# Reshaping a minibinder against a Bacillales protein-disulfide isomerase

A tryptophan sits at the heart of the binding site on this protein-disulfide isomerase from Bacillales, in a largely helical, hydrophobic surface dotted with acidic side chains. A 73-residue minibinder lays two helices across it.

Target sequence: MSTIKNDHLKFGSADAPLKLEAFINLACPGSARIYHLAKEVLPPYIANGQIEVIVKLYDKPREELLRGALIHWTFDNANPTETLDVIGKLLETQPEWHELSDKELKRLLVDKYNLQEEERLENVDVSLAITAEAIEREVKIVPTLFFNGEKLLGFKYELEPSDLKQAVETTLAKIS

Starting binder: PTLLETARLRMKEFLTYLRREGPPMKYRKRLRFAFMKILYHALEKGEPLPSTAEGFVAVVKAKEKADRLAAEA

Backbone model:
Amino acid sequence: MSTIKNDHLKFGSADAPLKLEAFINLACPGSARIYHLAKEVLPPYIANGQIEVIVKLYDKPREELLRGALIHWTFDNANPTETLDVIGKLLETQPEWHELSDKELKRLLVDKYNLQEEERLENVDVSLAITAEAIEREVKIVPTLFFNGEKLLGFKYELEPSDLKQAVETTLAKIS
Amino acid sequence: PTLLETARLRMKEFLTYLRREGPPMKYRKRLRFAFMKILYHALEKGEPLPSTAEGFVAVVKAKEKADRLAAEA
């Protein structure tokens, strides 16, 4: 039995033969790009019960990624459906909030997305658990994708929709 | 306790300290960045963290100061 850690934010069928784990940071432009690729390619596979997506918000301590933690630590992870919806909307609108001050960004999160202004201590525990997992699995960058525990190589900014689709089809072919 | 368990405890203790002390948002942001770097380094290298909450606070403050002074150089 495959054990997937830190799986509190996930969608798709629990019985899906392909488990896609995505280490992302909401402040990362590459993470927004992979979101758009996934949105273009994955829906038919998710609808058919072939893929379950597990989202792992990785707070790697880089200056350009620090703003991600400011967002991630306010989420209500006990309500993963609403949280995933907010994540998607934030990734879709990243250029709009990327230039805001931290104060303006916090205002947006509270007013538009009804998030808590103060960080949640339980989200800090989750952040460190994801960080420890990322270190152990040698996740050096965000975004990083794993298909059934195997890290996808070469997925940087050069990944095209056909590349993602091919990786999915290859993985599905191996399972059955 | 594991290093991850210690890191979680020190992090929660530090955040409780920040809430009690109420520093300005900019300083709190720099302190948060400093403690995230300290925790990441310890987890990555397998190195021990300070054994007390007070020791961890001192290390985080020193790291923030060092980073700020290096940035001004």

Every structure here is computed, and every effect on binding reflects a prediction model's assessment of the interface rather than a measurement.

Binder helix 1 runs along target residues L121, V124, D125 and L128, while helix 2 crosses the tryptophan, W73, and reaches the loop around P61. Each round modifies the reference, meaning the best design so far. Substitutions are always in the binder.

## Round 1: Y40H

Y40H scores above the starting design and becomes the reference. Like the tyrosine, this helix 2 histidine rests against target P61, T131 and I135, but it adds a hydrogen bond to Y58. The smaller ring probably places a polar atom more usefully while preserving the packing. Elsewhere, binder R19 gains a salt bridge to target E119.

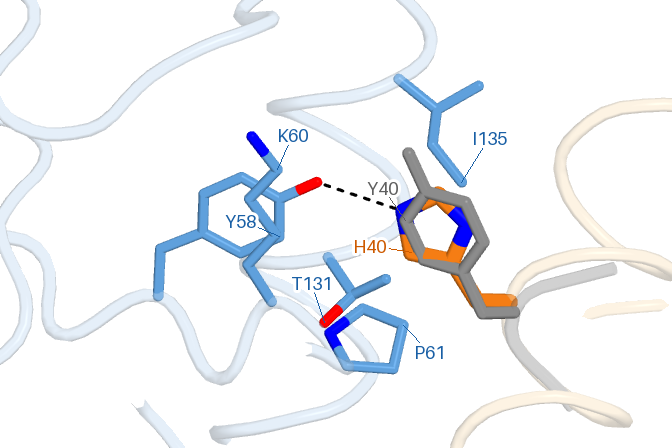
Y40H among target Y58, K60, P61, T131 and I135, with the old side chain gray, the new one orange and target residues blue. Only one of the repeated predictions is pictured each time, with dashes for its possible hydrogen bonds; some don't hold up in repeat predictions, and the text doesn't count them.

## Round 2: F33Y

F33Y is predicted to be neutral, so the phenylalanine stays. Either ring reaches from helix 2 to target P61, R62, E63 and L66. The added hydroxyl bonds to the E63 backbone, perhaps only repaying the cost of removing it from water.

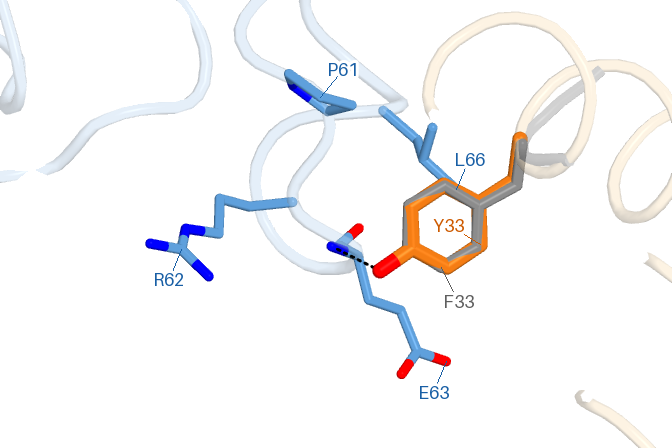
F33Y beside target P61, R62, E63 and L66.

## Round 3: E44V

E44V ranks far worse than the reference and is dropped. Both side chains touch target I135, but binder H40 loses contact with target T131, and binder R8 loses its hydrogen bond to the backbone of target D125. Valine is β-branched and a poor helix former, so it may unsettle helix 2 and shift how the binder sits.

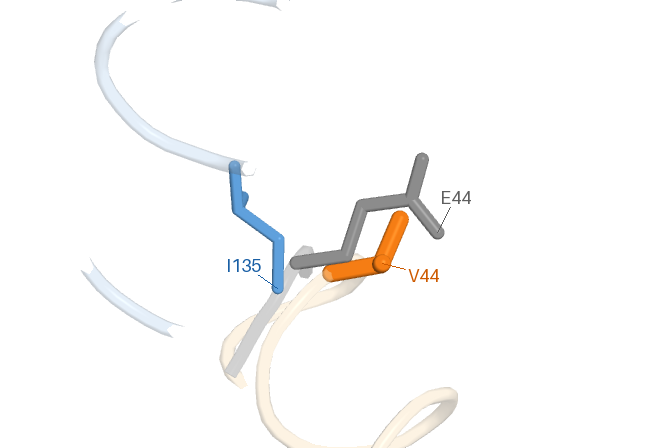
E44V next to target I135.

## Round 4: L15V

L15V scores level with the reference and is not kept. On helix 1, leucine contacts target L121, whereas valine meets both L121 and V124. Meanwhile the salt bridge from binder K12 to target D125 disappears, so gain and loss may cancel.

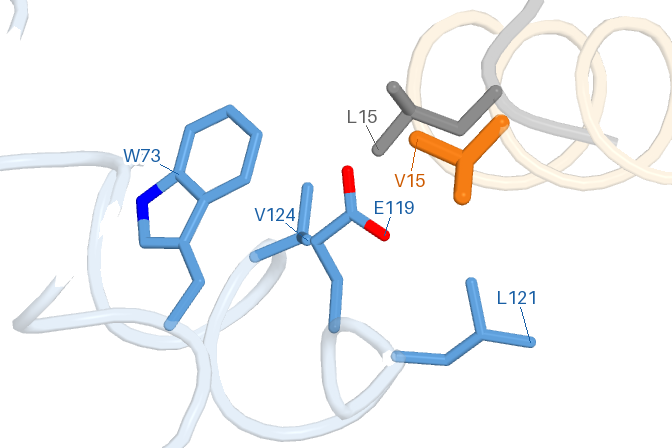
L15V with target W73, E119, L121 and V124.

## Round 5: A7I

With A7I, the design is expected to be a far weaker binder, and the reference stands. The helix 1 alanine only grazes target L128. Isoleucine may be too bulky here, but the variant cannot be placed on the target reliably, so there are no contacts to test that idea against.

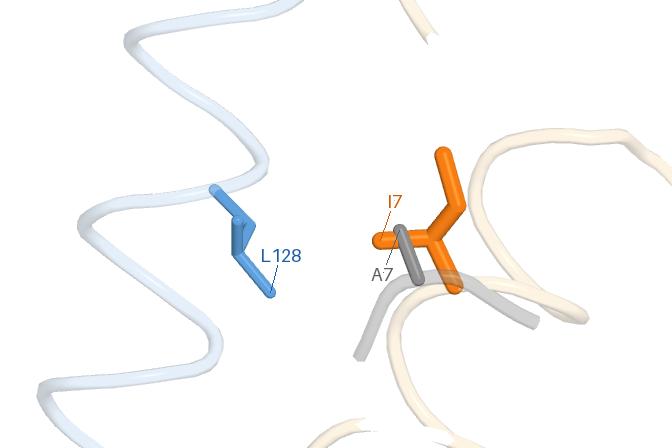
A7I near target L128.

## Round 6: L43M

L43M is predicted to be deleterious and is set aside. The helix 2 leucine lies at the fringe of target L128, T131 and I135, while methionine settles against T131 and A132. Binder R19 also loses its packing against target E119. These changes do not clearly explain the decline, though ordering a flexible methionine could carry a cost.

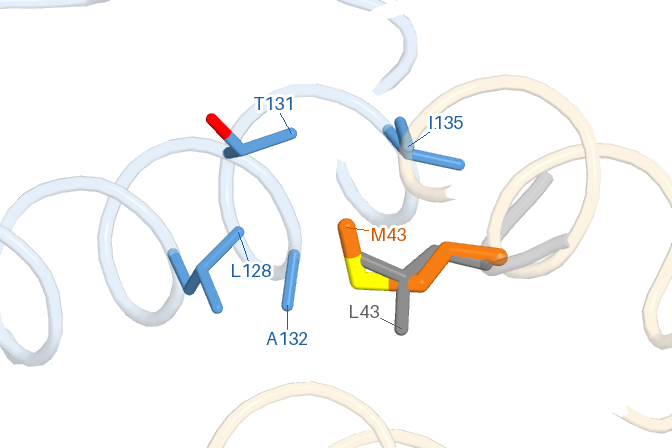
L43M with target L128, T131, A132 and I135.

## Round 7: R19L

R19L scores far below the reference and is discarded. From helix 1, arginine forms salt bridges with target E118 and E119 and a hydrogen bond to the E119 backbone. Leucine merely brushes E118. A plausible reading is that a greasy side chain is a poor neighbor for this acidic loop.

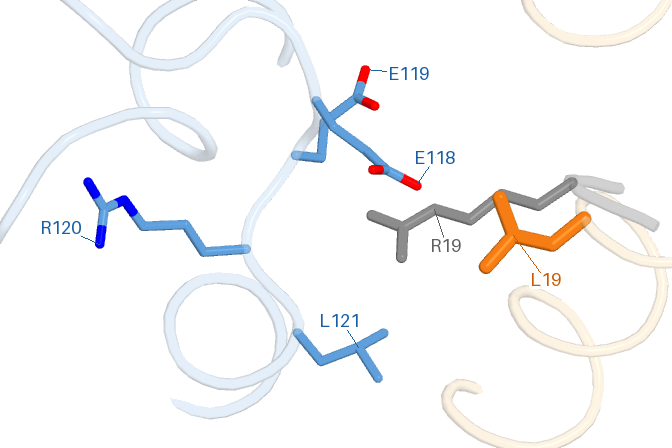
R19L facing target E118, E119, R120 and L121.

## Round 8: K29F

K29F is predicted to be severely damaging, so the lysine remains. Its salt bridge from helix 2 to target D102 gives way to a glancing contact. Binder R8, R19 and F33 also lose interactions with target D125, E119 and P61, respectively, suggesting that exchanging the charge for a rigid ring disturbs both helices.

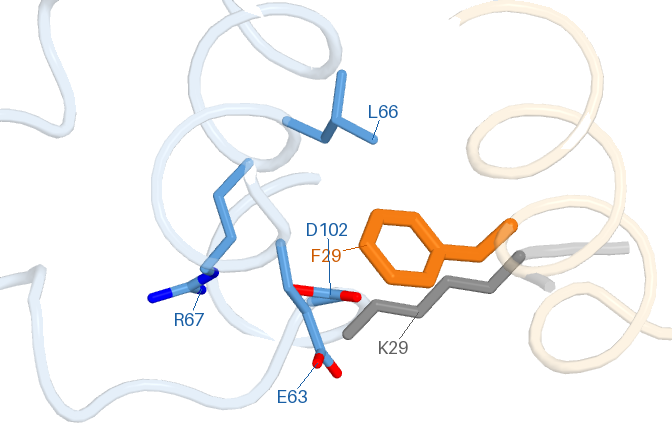
K29F with target E63, L66, R67 and D102.

## Round 9: R8Q

R8Q ranks better and joins Y40H in the reference. On helix 1, glutamine does what arginine does, hydrogen bonding to the backbone of target D125 and lying against D125 and L128. The only gain is remote, between binder K37 and target P61, so the contacts leave the improvement largely unexplained. A positive charge seems unnecessary here.

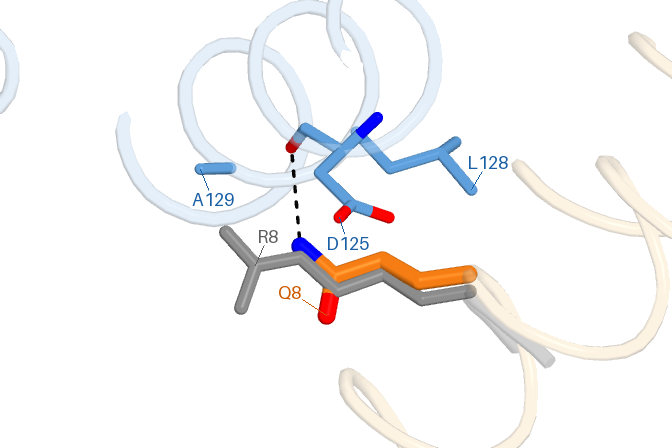
R8Q alongside target D125, L128 and A129.

## Round 10: K37Y+H40F

K37Y+H40F is expected to give a weaker binder, and neither substitution is kept. Tyrosine gives up most of the lysine's contact with target P61. Phenylalanine preserves the packing against target P61, T131 and I135 but cannot hydrogen bond to Y58. Binder R19 also loses its salt bridge to target E118. The missing Y58 bond is a reasonable suspect, although the two substitutions cannot be separated.

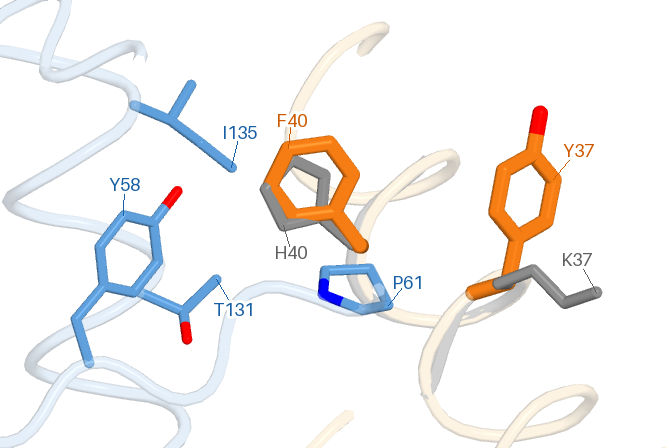
K37Y+H40F with target Y58, P61, T131 and I135.

## Round 11: K12R

K12R is predicted to be tolerated without benefit, leaving the reference unchanged. Both helix 1 side chains form a salt bridge with target D125 and touch L121. Arginine gives up target V124, which binder L15 picks up. Either positive residue appears to serve.

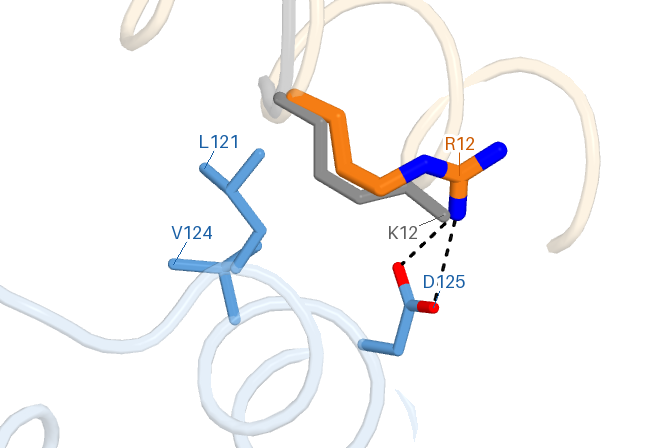
K12R beside target L121, V124 and D125.

## Round 12: K29V

K29V ranks worse and is not carried forward. Valine scarcely reaches target L66 and D102, and the salt bridge is gone. Binder M25 now meets target D102, while binder K37 leaves target P61. Two different hydrophobic replacements have now scored below lysine, which points to the charge pair as the useful feature.

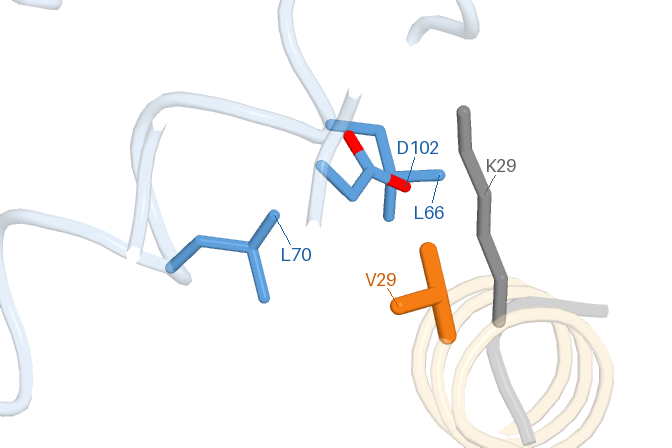
K29V with target L66, L70 and D102.

## Round 13: R32I+F35A

R32I+F35A is predicted to be advantageous, and both helix 2 substitutions enter the reference. Isoleucine gives up arginine's salt bridge to target E119, keeps W73 and adds L70. Alanine abandons the phenylalanine's contact with W73 and makes no lasting one of its own.

Around them, binder L15 gains target V124, binder K29 gains target L70, and binder M36 trades target L66 for P61. A compact hydrophobic side chain may suit the L70 and W73 patch, or removing the ring may let the helix settle. Neither substitution can be credited alone.

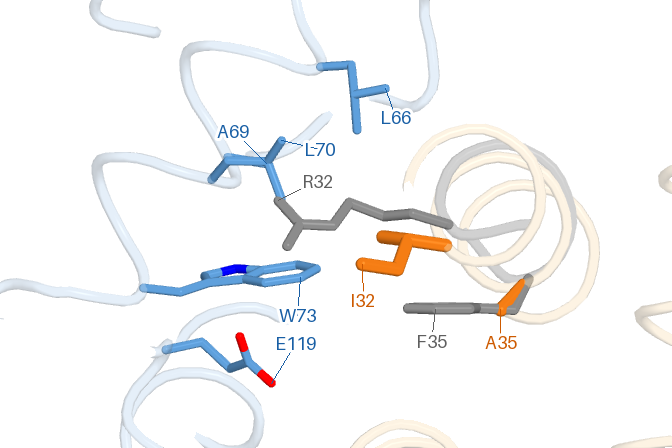
R32I+F35A with target L66, A69, L70, W73 and E119.

## Round 14: R19N

R19N ranks about even with the reference, which keeps its arginine. Asparagine hardly reaches target E118 and E119, giving up both salt bridges, the backbone hydrogen bond and the contact with L121. Those interactions therefore look dispensable in this background. The penalty for leucine may reflect its hydrophobicity more than the missing charge, although the reference has changed since that round.

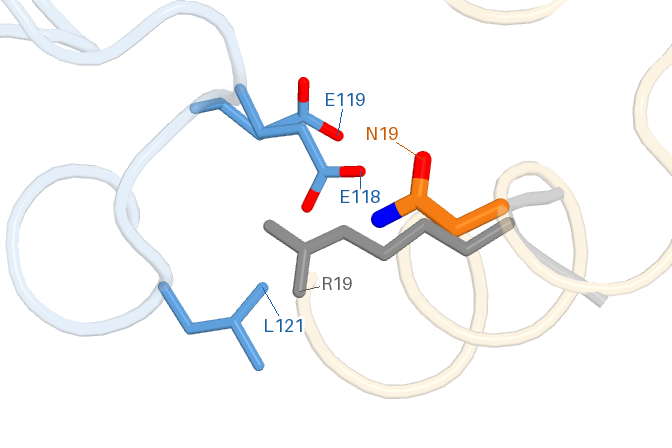
R19N near target E118, E119 and L121.

## Round 15: A7G

For A7G the predicted effect is neutral, and alanine is retained. Both residues only skim target L128, though binder M11 loses its contact there. Taken with A7I, this suggests that position 7 mainly needs to be small.

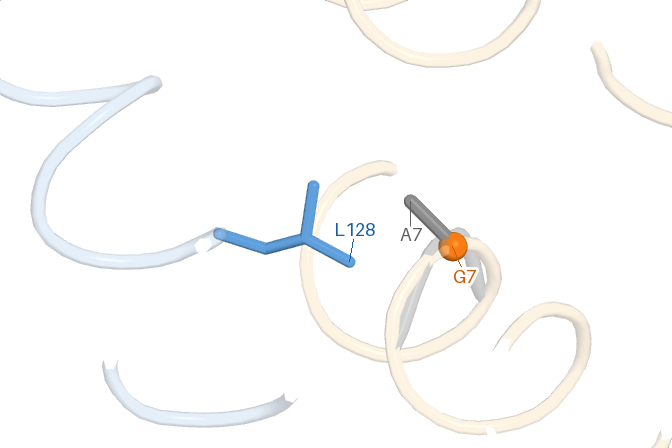
A7G near target L128.

## Round 16: E44W

E44W scores on a par with the reference and is not adopted. Tryptophan leans on target I135 as glutamate does, while binder K37 slips off target P61. Since a large, uncharged ring is tolerated, valine's penalty more likely comes from its branched shape than from lost charge.

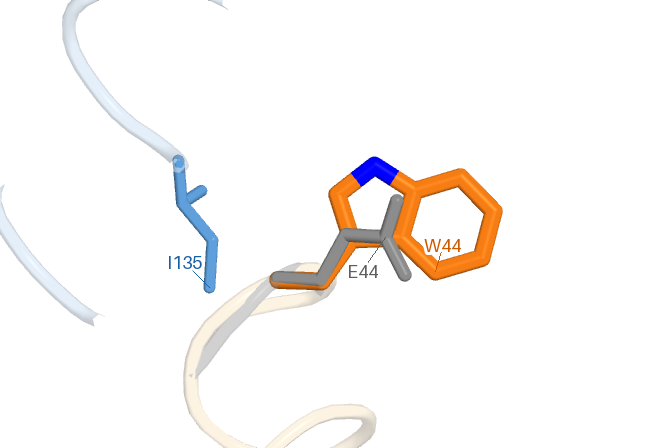
E44W next to target I135.

## The best design: R8Q+R32I+F35A+Y40H

The reference established in round 13 is the best overall. It ranks far better than the start, and its interface is predicted with confidence.

Final binder: PTLLETAQLRMKEFLTYLRREGPPMKYRKRLIFAAMKILHHALEKGEPLPSTAEGFVAVVKAKEKADRLAAEA

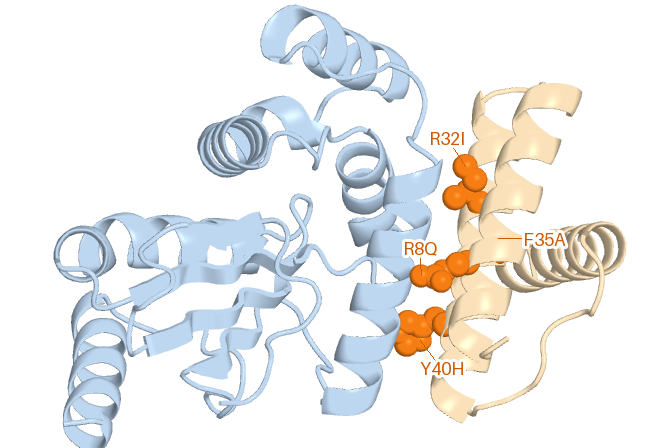
The whole final complex, with the target pale blue, the binder pale orange and the side chains of R8Q+R32I+F35A+Y40H as orange spheres.

## What this target wants from a binder

The predictions favor a hydrophobic center with well-placed polar partners around it. On binder helix 1, L4, M11 and L15 cover the target helix from L121 to A132, while Q8 and a positive residue at position 12 engage the backbone and side chain of target D125. On helix 2, I32 and M36 cover target W73, with I32 favored in combination with A35. An aromatic ring at binder position 33 lies over the target's P61 loop. Binder H40 combines packing with a hydrogen bond to target Y58, and binder K29 supplies a positive charge for target D102.

The same predictions favor a small residue at binder position 7 and a polar one at 19. They argue against hydrophobic replacements at 19 or 29, which face acidic residues, and against isoleucine at 7, methionine at 43, valine at 44 and the K37Y+H40F pair. An extra contact alone, as with tyrosine at 33, is no guarantee of stronger predicted binding.